Designing a minibinder against an Arthrobacter terrae hydrolase-like protein

A leucine lying just beyond a cluster of three arginines marks the helical site studied here, placing an oily side chain close to strong positive charge. The target is a HAD hydrolase-like protein from Arthrobacter terrae, possibly one domain of it, and the binder has 93 residues. All structures and binding effects described here come from computation, not from experiments.

Target sequence: MLFDLDGTLVDPAGGISGGIAHALHEMGLPVPGESVLAAMVGPKLSDALLDLTDAAAVQLPELIRRYRRWYALKGIAMGRVYPGVREVLKDLQDRGIALGVATQKPQALAGTVLRAHGLAGYFSEVFGSADDETLRPSDPGYRSGKSEIIASAARAMSGPGQPVMVGDRAQDVLGARANGLDCIGVKWGFSLRGELETAGAAVIVVDAPALLTELNRRLARI

Starting binder: MMDVEEFIEELEEFIEKAEELLDGGKSDNPFLPMFVFHSKYVIEDYKEGFISEKEFADLMEEAFEILGDNIPDLKEEMEELRDAFEEFRERFQ

Predicted structure:
């Protein structure tokens, strides 16, 4: 079982958008509206900054440094595990099901978030993007897309059958599909109206009990 | 008087001990991993020349106030680190 982090396991509760707003403000850049900031949760931060704000590419390294310091200091603790998610993870762990994280968040930072929220012990594998978020596609060590992260996580997840991906954004669905994996979409995260359906999610669930029911259905077929 | 490089050595020693505790599953405190991760970023940004020695000191003071005060683990090591920080911080009095 592979899980996205932000918007799937942990509600960042303004910790990500607050850090982005902080960094933009400190550099004298316009802070976009709340709906735009919410759309920036899930995608790679450098891509979201270029696509959704007035930031220029030359400003990204400093924006990212300011963001990550604020996020590590304040933003991580603002987050909350979504209702019922701990119970789902506990149930799967008690049954010996291997669990992994596949996130666009830098890998070491993702590990810190999981530890901070008491989730790290459920996961045998944590796969994120490159820890240096200032890397560009041409740079050594660049890991760009959700598809590549999911591929790496799926290879590390030993066991019979293919893992299923659980995520709240189109990147999760499309990334899983690019690897021949199904994605269960969760509606409690950051998806826009129709986003998960348009991306081709295999099933869309509204809460953690529904997620566990769907996972149990899939595990009964293995 | 402790210079920034001597303080960074003390901080890195604390980080190493904290990571051993975290890797062993001996701490479930949320603030310890946040303190470790924030401190690594601040060290990196200083060593790369992106923040000044004064900015380093200001960021670390915030880390002690917001995170360090809420860490029940490694009490003796944290006290030693705070003493080192205060000695280093005297440079900006």

The leucine is the target's L73, and the arginines are R65, R68 and R69. The binder's second helix runs along the site, supported by the first and third helices and a loop. Each candidate is made from the best design so far and compared with it.

What happens with Y to N at position 41, E to R at 44, F to V at 50 and L to R at 59? Computed binding goes down sharply. The binder's Y41 rests against the target's R68 and A72, whereas N41 has no lasting contact, and V50 only grazes the R65 that F50 covers. R44 trades a salt bridge with R68 for a like-charge encounter, and R59 puts positive charge beside R69. Repulsion and lost packing probably both contribute.

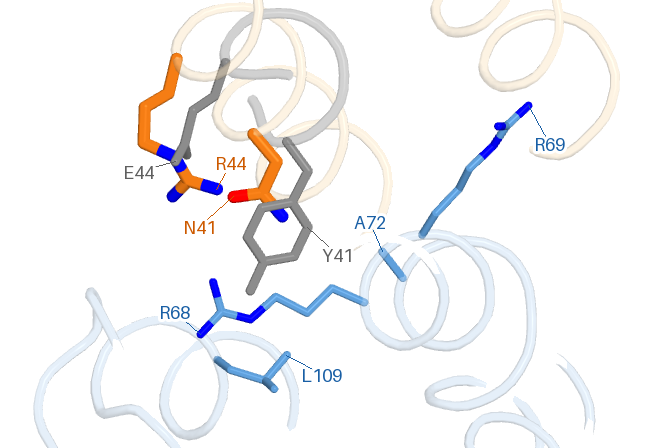
Y to N at 41 and E to R at 44 near the target's R68, R69, A72 and L109, with old side chains gray, new ones orange and target residues blue. Here and below, any dashes link polar atoms that lie close in one sampled model; the text follows the consensus of the predictions, so the two can differ.

How does the binder fare with E to L at position 44, L to V at 59, A to L at 63 and I to D at 66? The predicted loss is large. The complex cannot be modelled reliably, so the new contacts are unknown. Leucine cannot keep the salt bridge to the target's R68, and aspartate replaces a nonpolar partner of L73, but neither can be singled out.

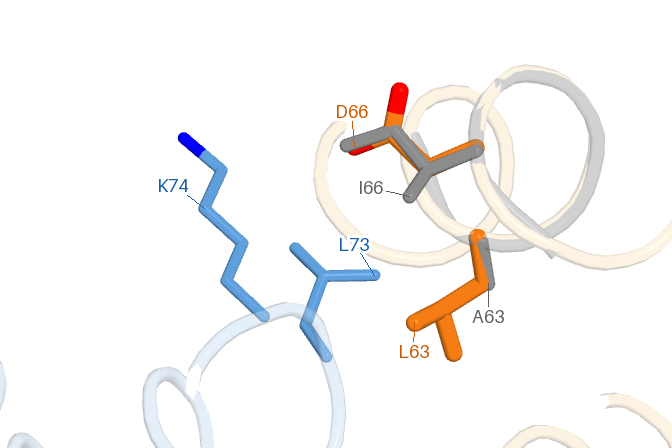
I to D at 66 and A to L at 63, laid onto the earlier design's pose, near the target's L73 and K74.

What follows from H to F at position 38, L to F at 59, E to D at 76 and F to Y at 85? This candidate is predicted to bind better and becomes the best design so far, with all four substitutions carried forward. The binder's F38 meets the same target residues as the histidine: R69, A72 and L73. F59 lies against R69, which leucine only brushes, and an aromatic face suits arginine's flat, charged end. Positions 76 and 85 make no steady target contact before or after.

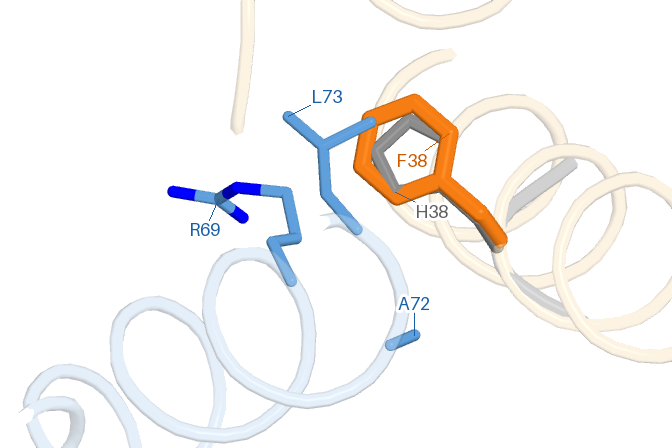
H to F at 38 beside the target's R69, A72 and L73.

Does I to V at position 51 matter? Computed binding is about the same, and I51 stays. Both side chains only skim the target's R69 from the binder's loop, so removing one carbon probably costs little.

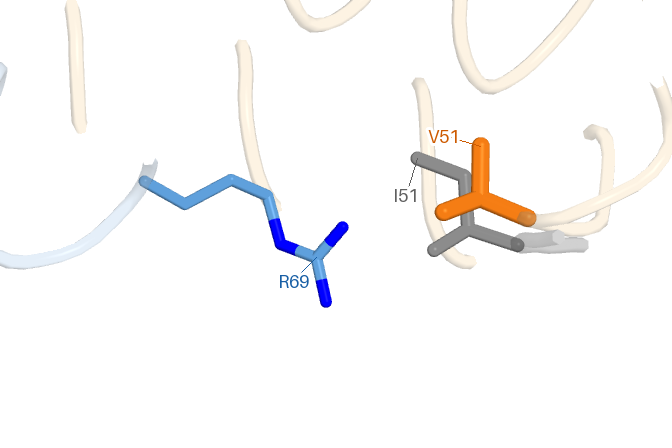
I to V at 51 near the target's R69.

What about P to I at position 30, F to M at 38, Y to F at 41 and E to L at 62? The candidate underperforms badly in silico. The binder's I30 adds the target's A77 to its contact with A116, while M38 and L62 keep their predecessors' partners. F41, lacking tyrosine's hydroxyl, leaves A72 and lies against R65, R68 and R69. That shift may matter, but the contacts offer no clear explanation.

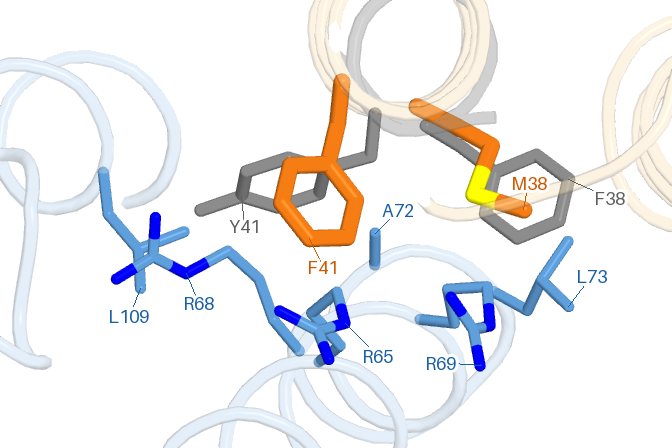
F to M at 38 and Y to F at 41 among the target's R65, R68, R69, A72, L73 and L109.

What does A to I at position 63 do? It is predicted to be very harmful, and no dependable model of the complex emerges. The alanine, in the binder's third helix, only just reaches the target's L73. A branched side chain may crowd the interface or the binder's own helices, which would also fit the earlier candidate with leucine here.

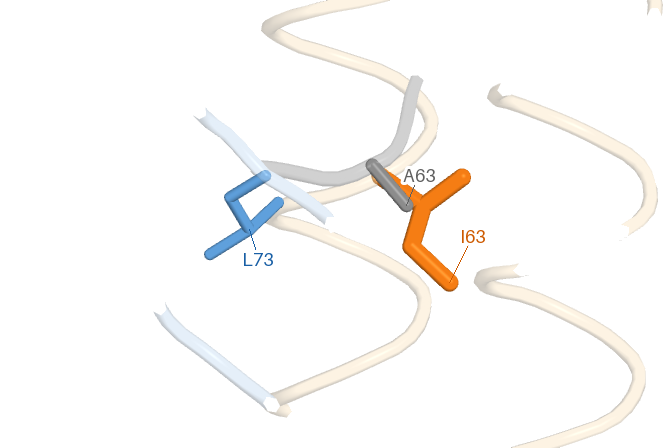
A to I at 63 near the target's L73.

How does L to Q at position 67 turn out? It is predicted to be harmless, with no clear gain, so L67 remains. Glutamine keeps the contact with the target's L73 and adds hydrogen bonding to the backbone of A72 and L73. Elsewhere, the binder's F31 reaches A77 and its V42 reaches R69. The cost of taking a polar group out of water may offset these additions.

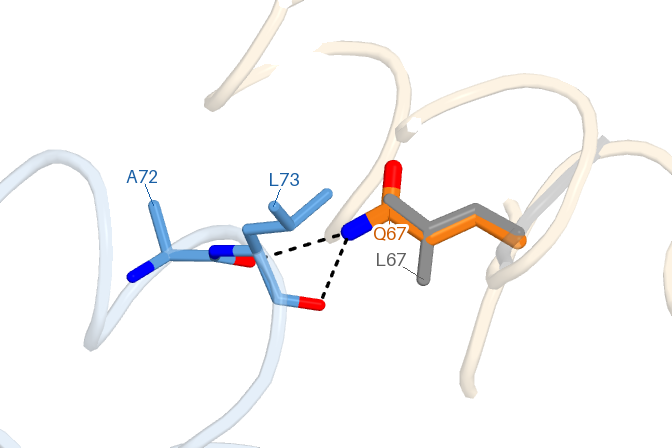
L to Q at 67 beside the target's A72 and L73.

What comes of Y to H at position 41, I to M at 51, F to R at 59 and E to A at 62? Computed binding falls steeply, and the binder's placement is too uncertain to read contacts from. The substitutions shrink the ring that meets the target's R68 and trim a partner of L73. They also put arginine where phenylalanine meets R69, making repulsion one plausible cause.

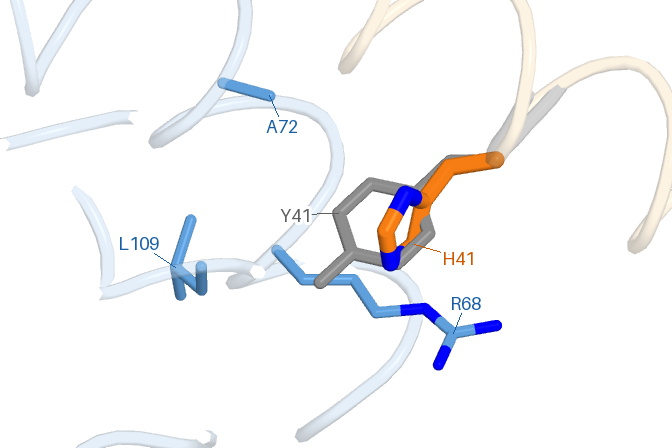
Y to H at 41, laid onto the earlier design's pose, near the target's R68, A72 and L109.

What is the effect of L to M at position 22, F to W at 37, E to P at 44 and I to Y at 66? The candidate is predicted to bind much worse. Like the leucine, the binder's M22 only brushes the target's R115. W37 keeps L109 and T112 but exchanges A108 for R68 and A72, while Y66 moves from L73 to K74. P44 loses the salt bridge to R68 and may distort the second helix, though its share of the loss is unknown.

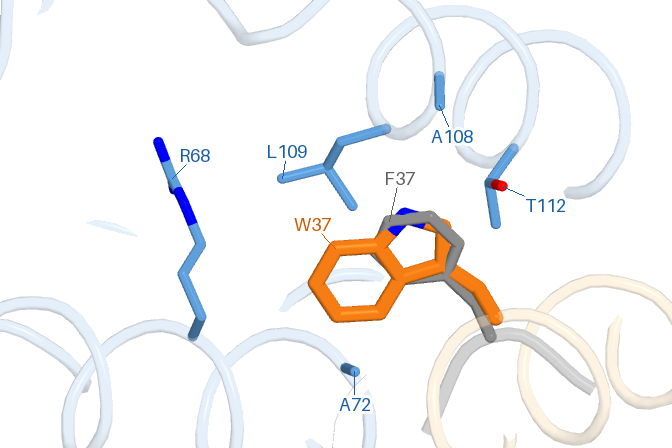
F to W at 37 among the target's R68, A72, A108, L109 and T112.

What if the only substitution is F to K at position 38? The result is a large predicted loss, without a trustworthy model of the complex. The binder's F38 sits against the target's R69, A72 and L73. Lysine would bring positive charge next to an arginine and into largely nonpolar surroundings, both likely unfavorable.

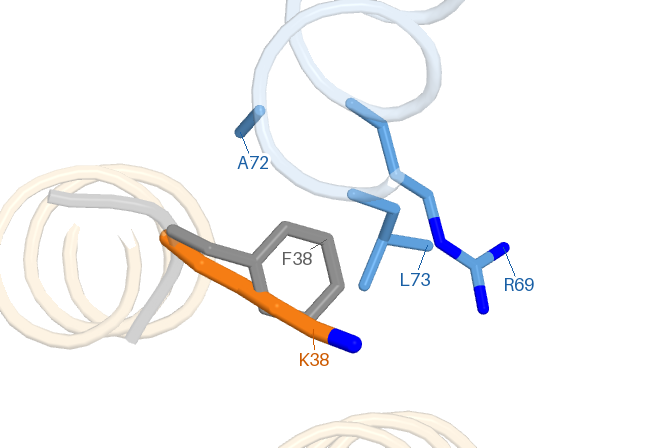
F to K at 38 beside the target's R69, A72 and L73.

Does D to E at position 23 make a difference? Computed binding hardly moves, and D23 is retained. This aspartate in the binder's first helix forms a salt bridge with the target's R115, whereas the longer glutamate makes only glancing contact. The bridge appears to contribute little.

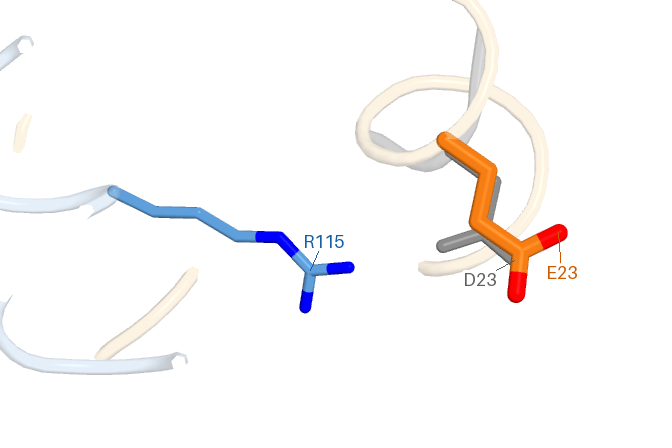
D to E at 23 near the target's R115.

Where does F to Q at position 37 lead? Computed binding goes up, and the best design so far now carries Q37. Phenylalanine lies against the target's A108, L109 and T112. Glutamine gives up A108, keeps the other two, adds A72 and forms a hydrogen bond with T112, while the binder's M34 gains contact with K74. A slimmer side chain with a polar tip seems to suit threonine's hydroxyl while preserving nearby packing.

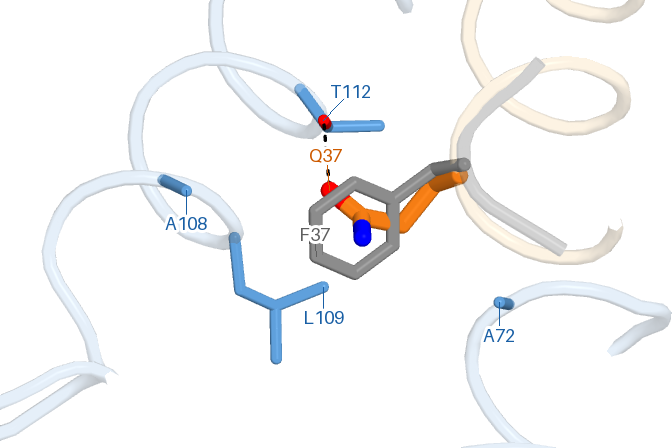
F to Q at 37 among the target's A72, A108, L109 and T112.

What happens with M to F at position 34? The candidate is predicted to bind far worse. Methionine spans the target's K74, I76 and A77, while phenylalanine keeps the last two and swaps K74 for A116. The binder's P33 loses A116, and a new salt bridge from its E62 to K74 does not compensate. The rigid ring probably fits less well than the flexible chain.

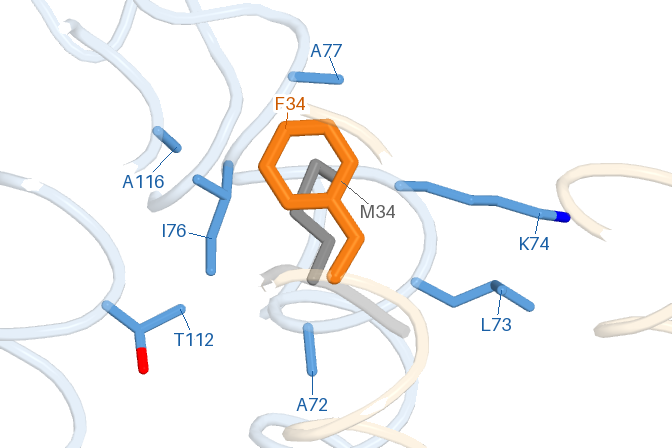
M to F at 34 among the target's A72, L73, K74, I76, A77, T112 and A116.

How about D to S at position 23? The substitution is predicted to be essentially neutral and is not kept. Serine loses the salt bridge and all steady contact with the target. Together with the glutamate result, this suggests that pairing with the target's R115 is optional.

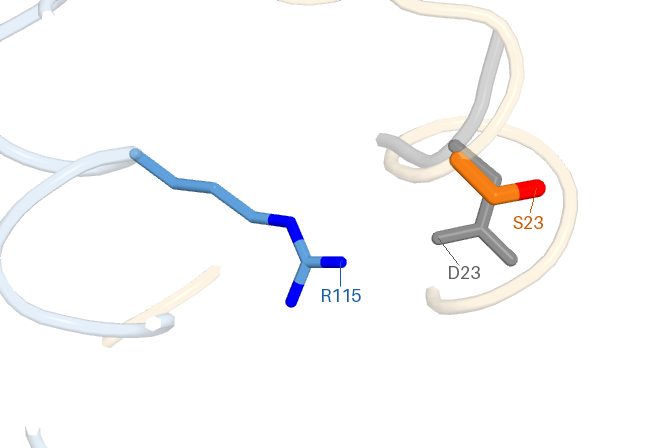
D to S at 23 near the target's R115.

What does F to A at position 38 bring? Computed binding stays roughly level, and F38 is kept. Alanine touches only the target's A72, giving up R69 and L73. Elsewhere in the binder, F59 reaches L73, and E62 and I66 engage K74 as M34 lets go of it. These neighbors may make up for the missing ring.

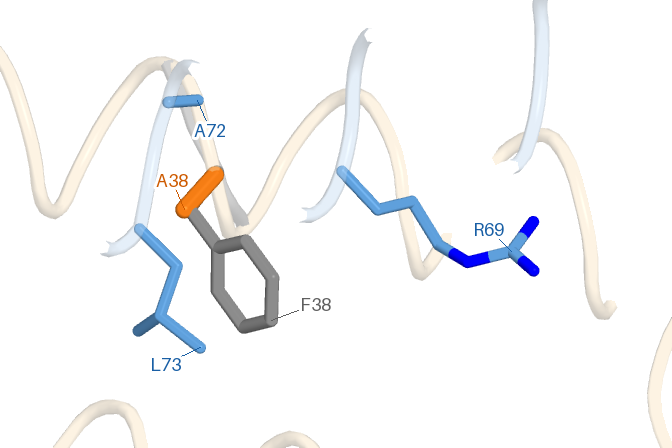
F to A at 38 beside the target's R69, A72 and L73.

How do L to F at position 22, F to Y at 38, Y to E at 41 and F to R at 50 work together? They give a large predicted loss. The binder's F22 and Y38 keep the existing partners. E41 leaves the target's A72 and forms a salt bridge with R68, but the binder's E44 and D45 both lose theirs, and D45 also leaves R65. R50 sets positive charge against R65. The disrupted charge pairing is a likely contributor.

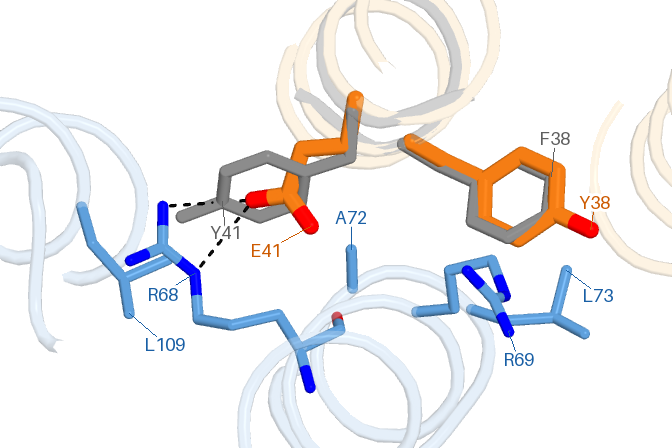
F to Y at 38 and Y to E at 41 among the target's R68, R69, A72, L73 and L109.

What does F to H at position 38, the starting residue, do? Computed binding is nearly unchanged, and F38 stays. Both rings meet the target's R69, A72 and L73. This suggests that the earlier four-substitution gain owes more to F59 than to F38, although F59 is never tested alone.

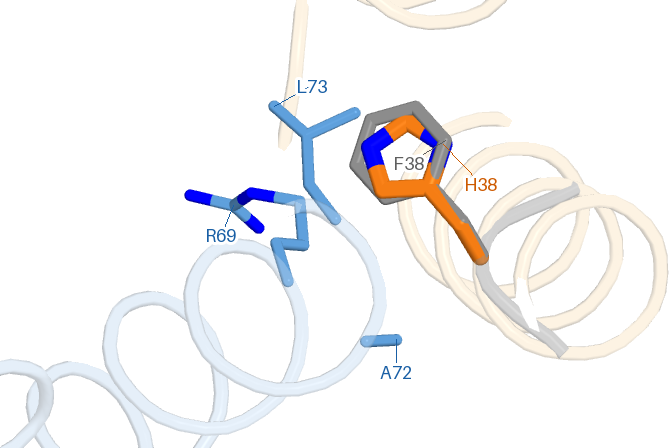
F to H at 38 beside the target's R69, A72 and L73.

The best design overall carries Q37, F38, F59, D76 and Y85. It is predicted to bind far better than the starting binder, and its interface is modelled with confidence.

Final binder: MMDVEEFIEELEEFIEKAEELLDGGKSDNPFLPMFVQFSKYVIEDYKEGFISEKEFADFMEEAFEILGDNIPDLKDEMEELRDAYEEFRERFQ

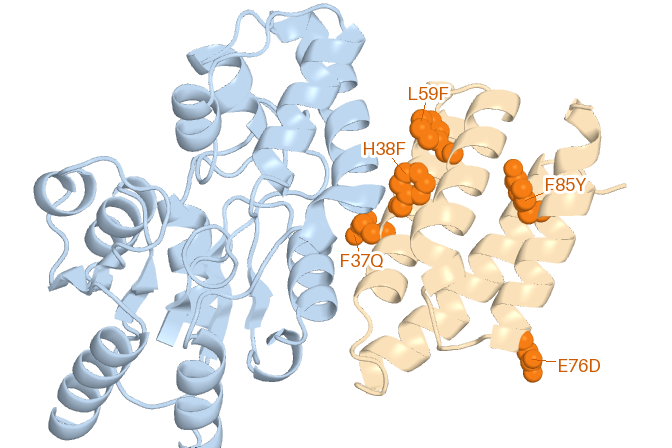
The whole final complex, with the target pale blue, the binder pale orange and side chains that differ from the start as orange spheres.

The predictions favor a binder whose second helix carries most of the interface. The clearest preferences are flexible methionine at 34, against the target's K74, I76 and A77, and glutamine at 37, hydrogen bonding to T112. Position 38 accepts phenylalanine, histidine or alanine, and position 63 is best left small. Positions 23, 51 and 67 tolerate the alternatives tried.

Around the target's arginine cluster, the predictions favor acids at binder positions 44 and 45 and aromatic rings at 41, 50 and 59, while E62, I66 and L67 cover the target's L73. That guidance is less certain, since it rests largely on modelled contacts and combined substitutions. The predictions argue against positive side chains facing the arginines, a phenylalanine ring at 34 and added bulk at 63.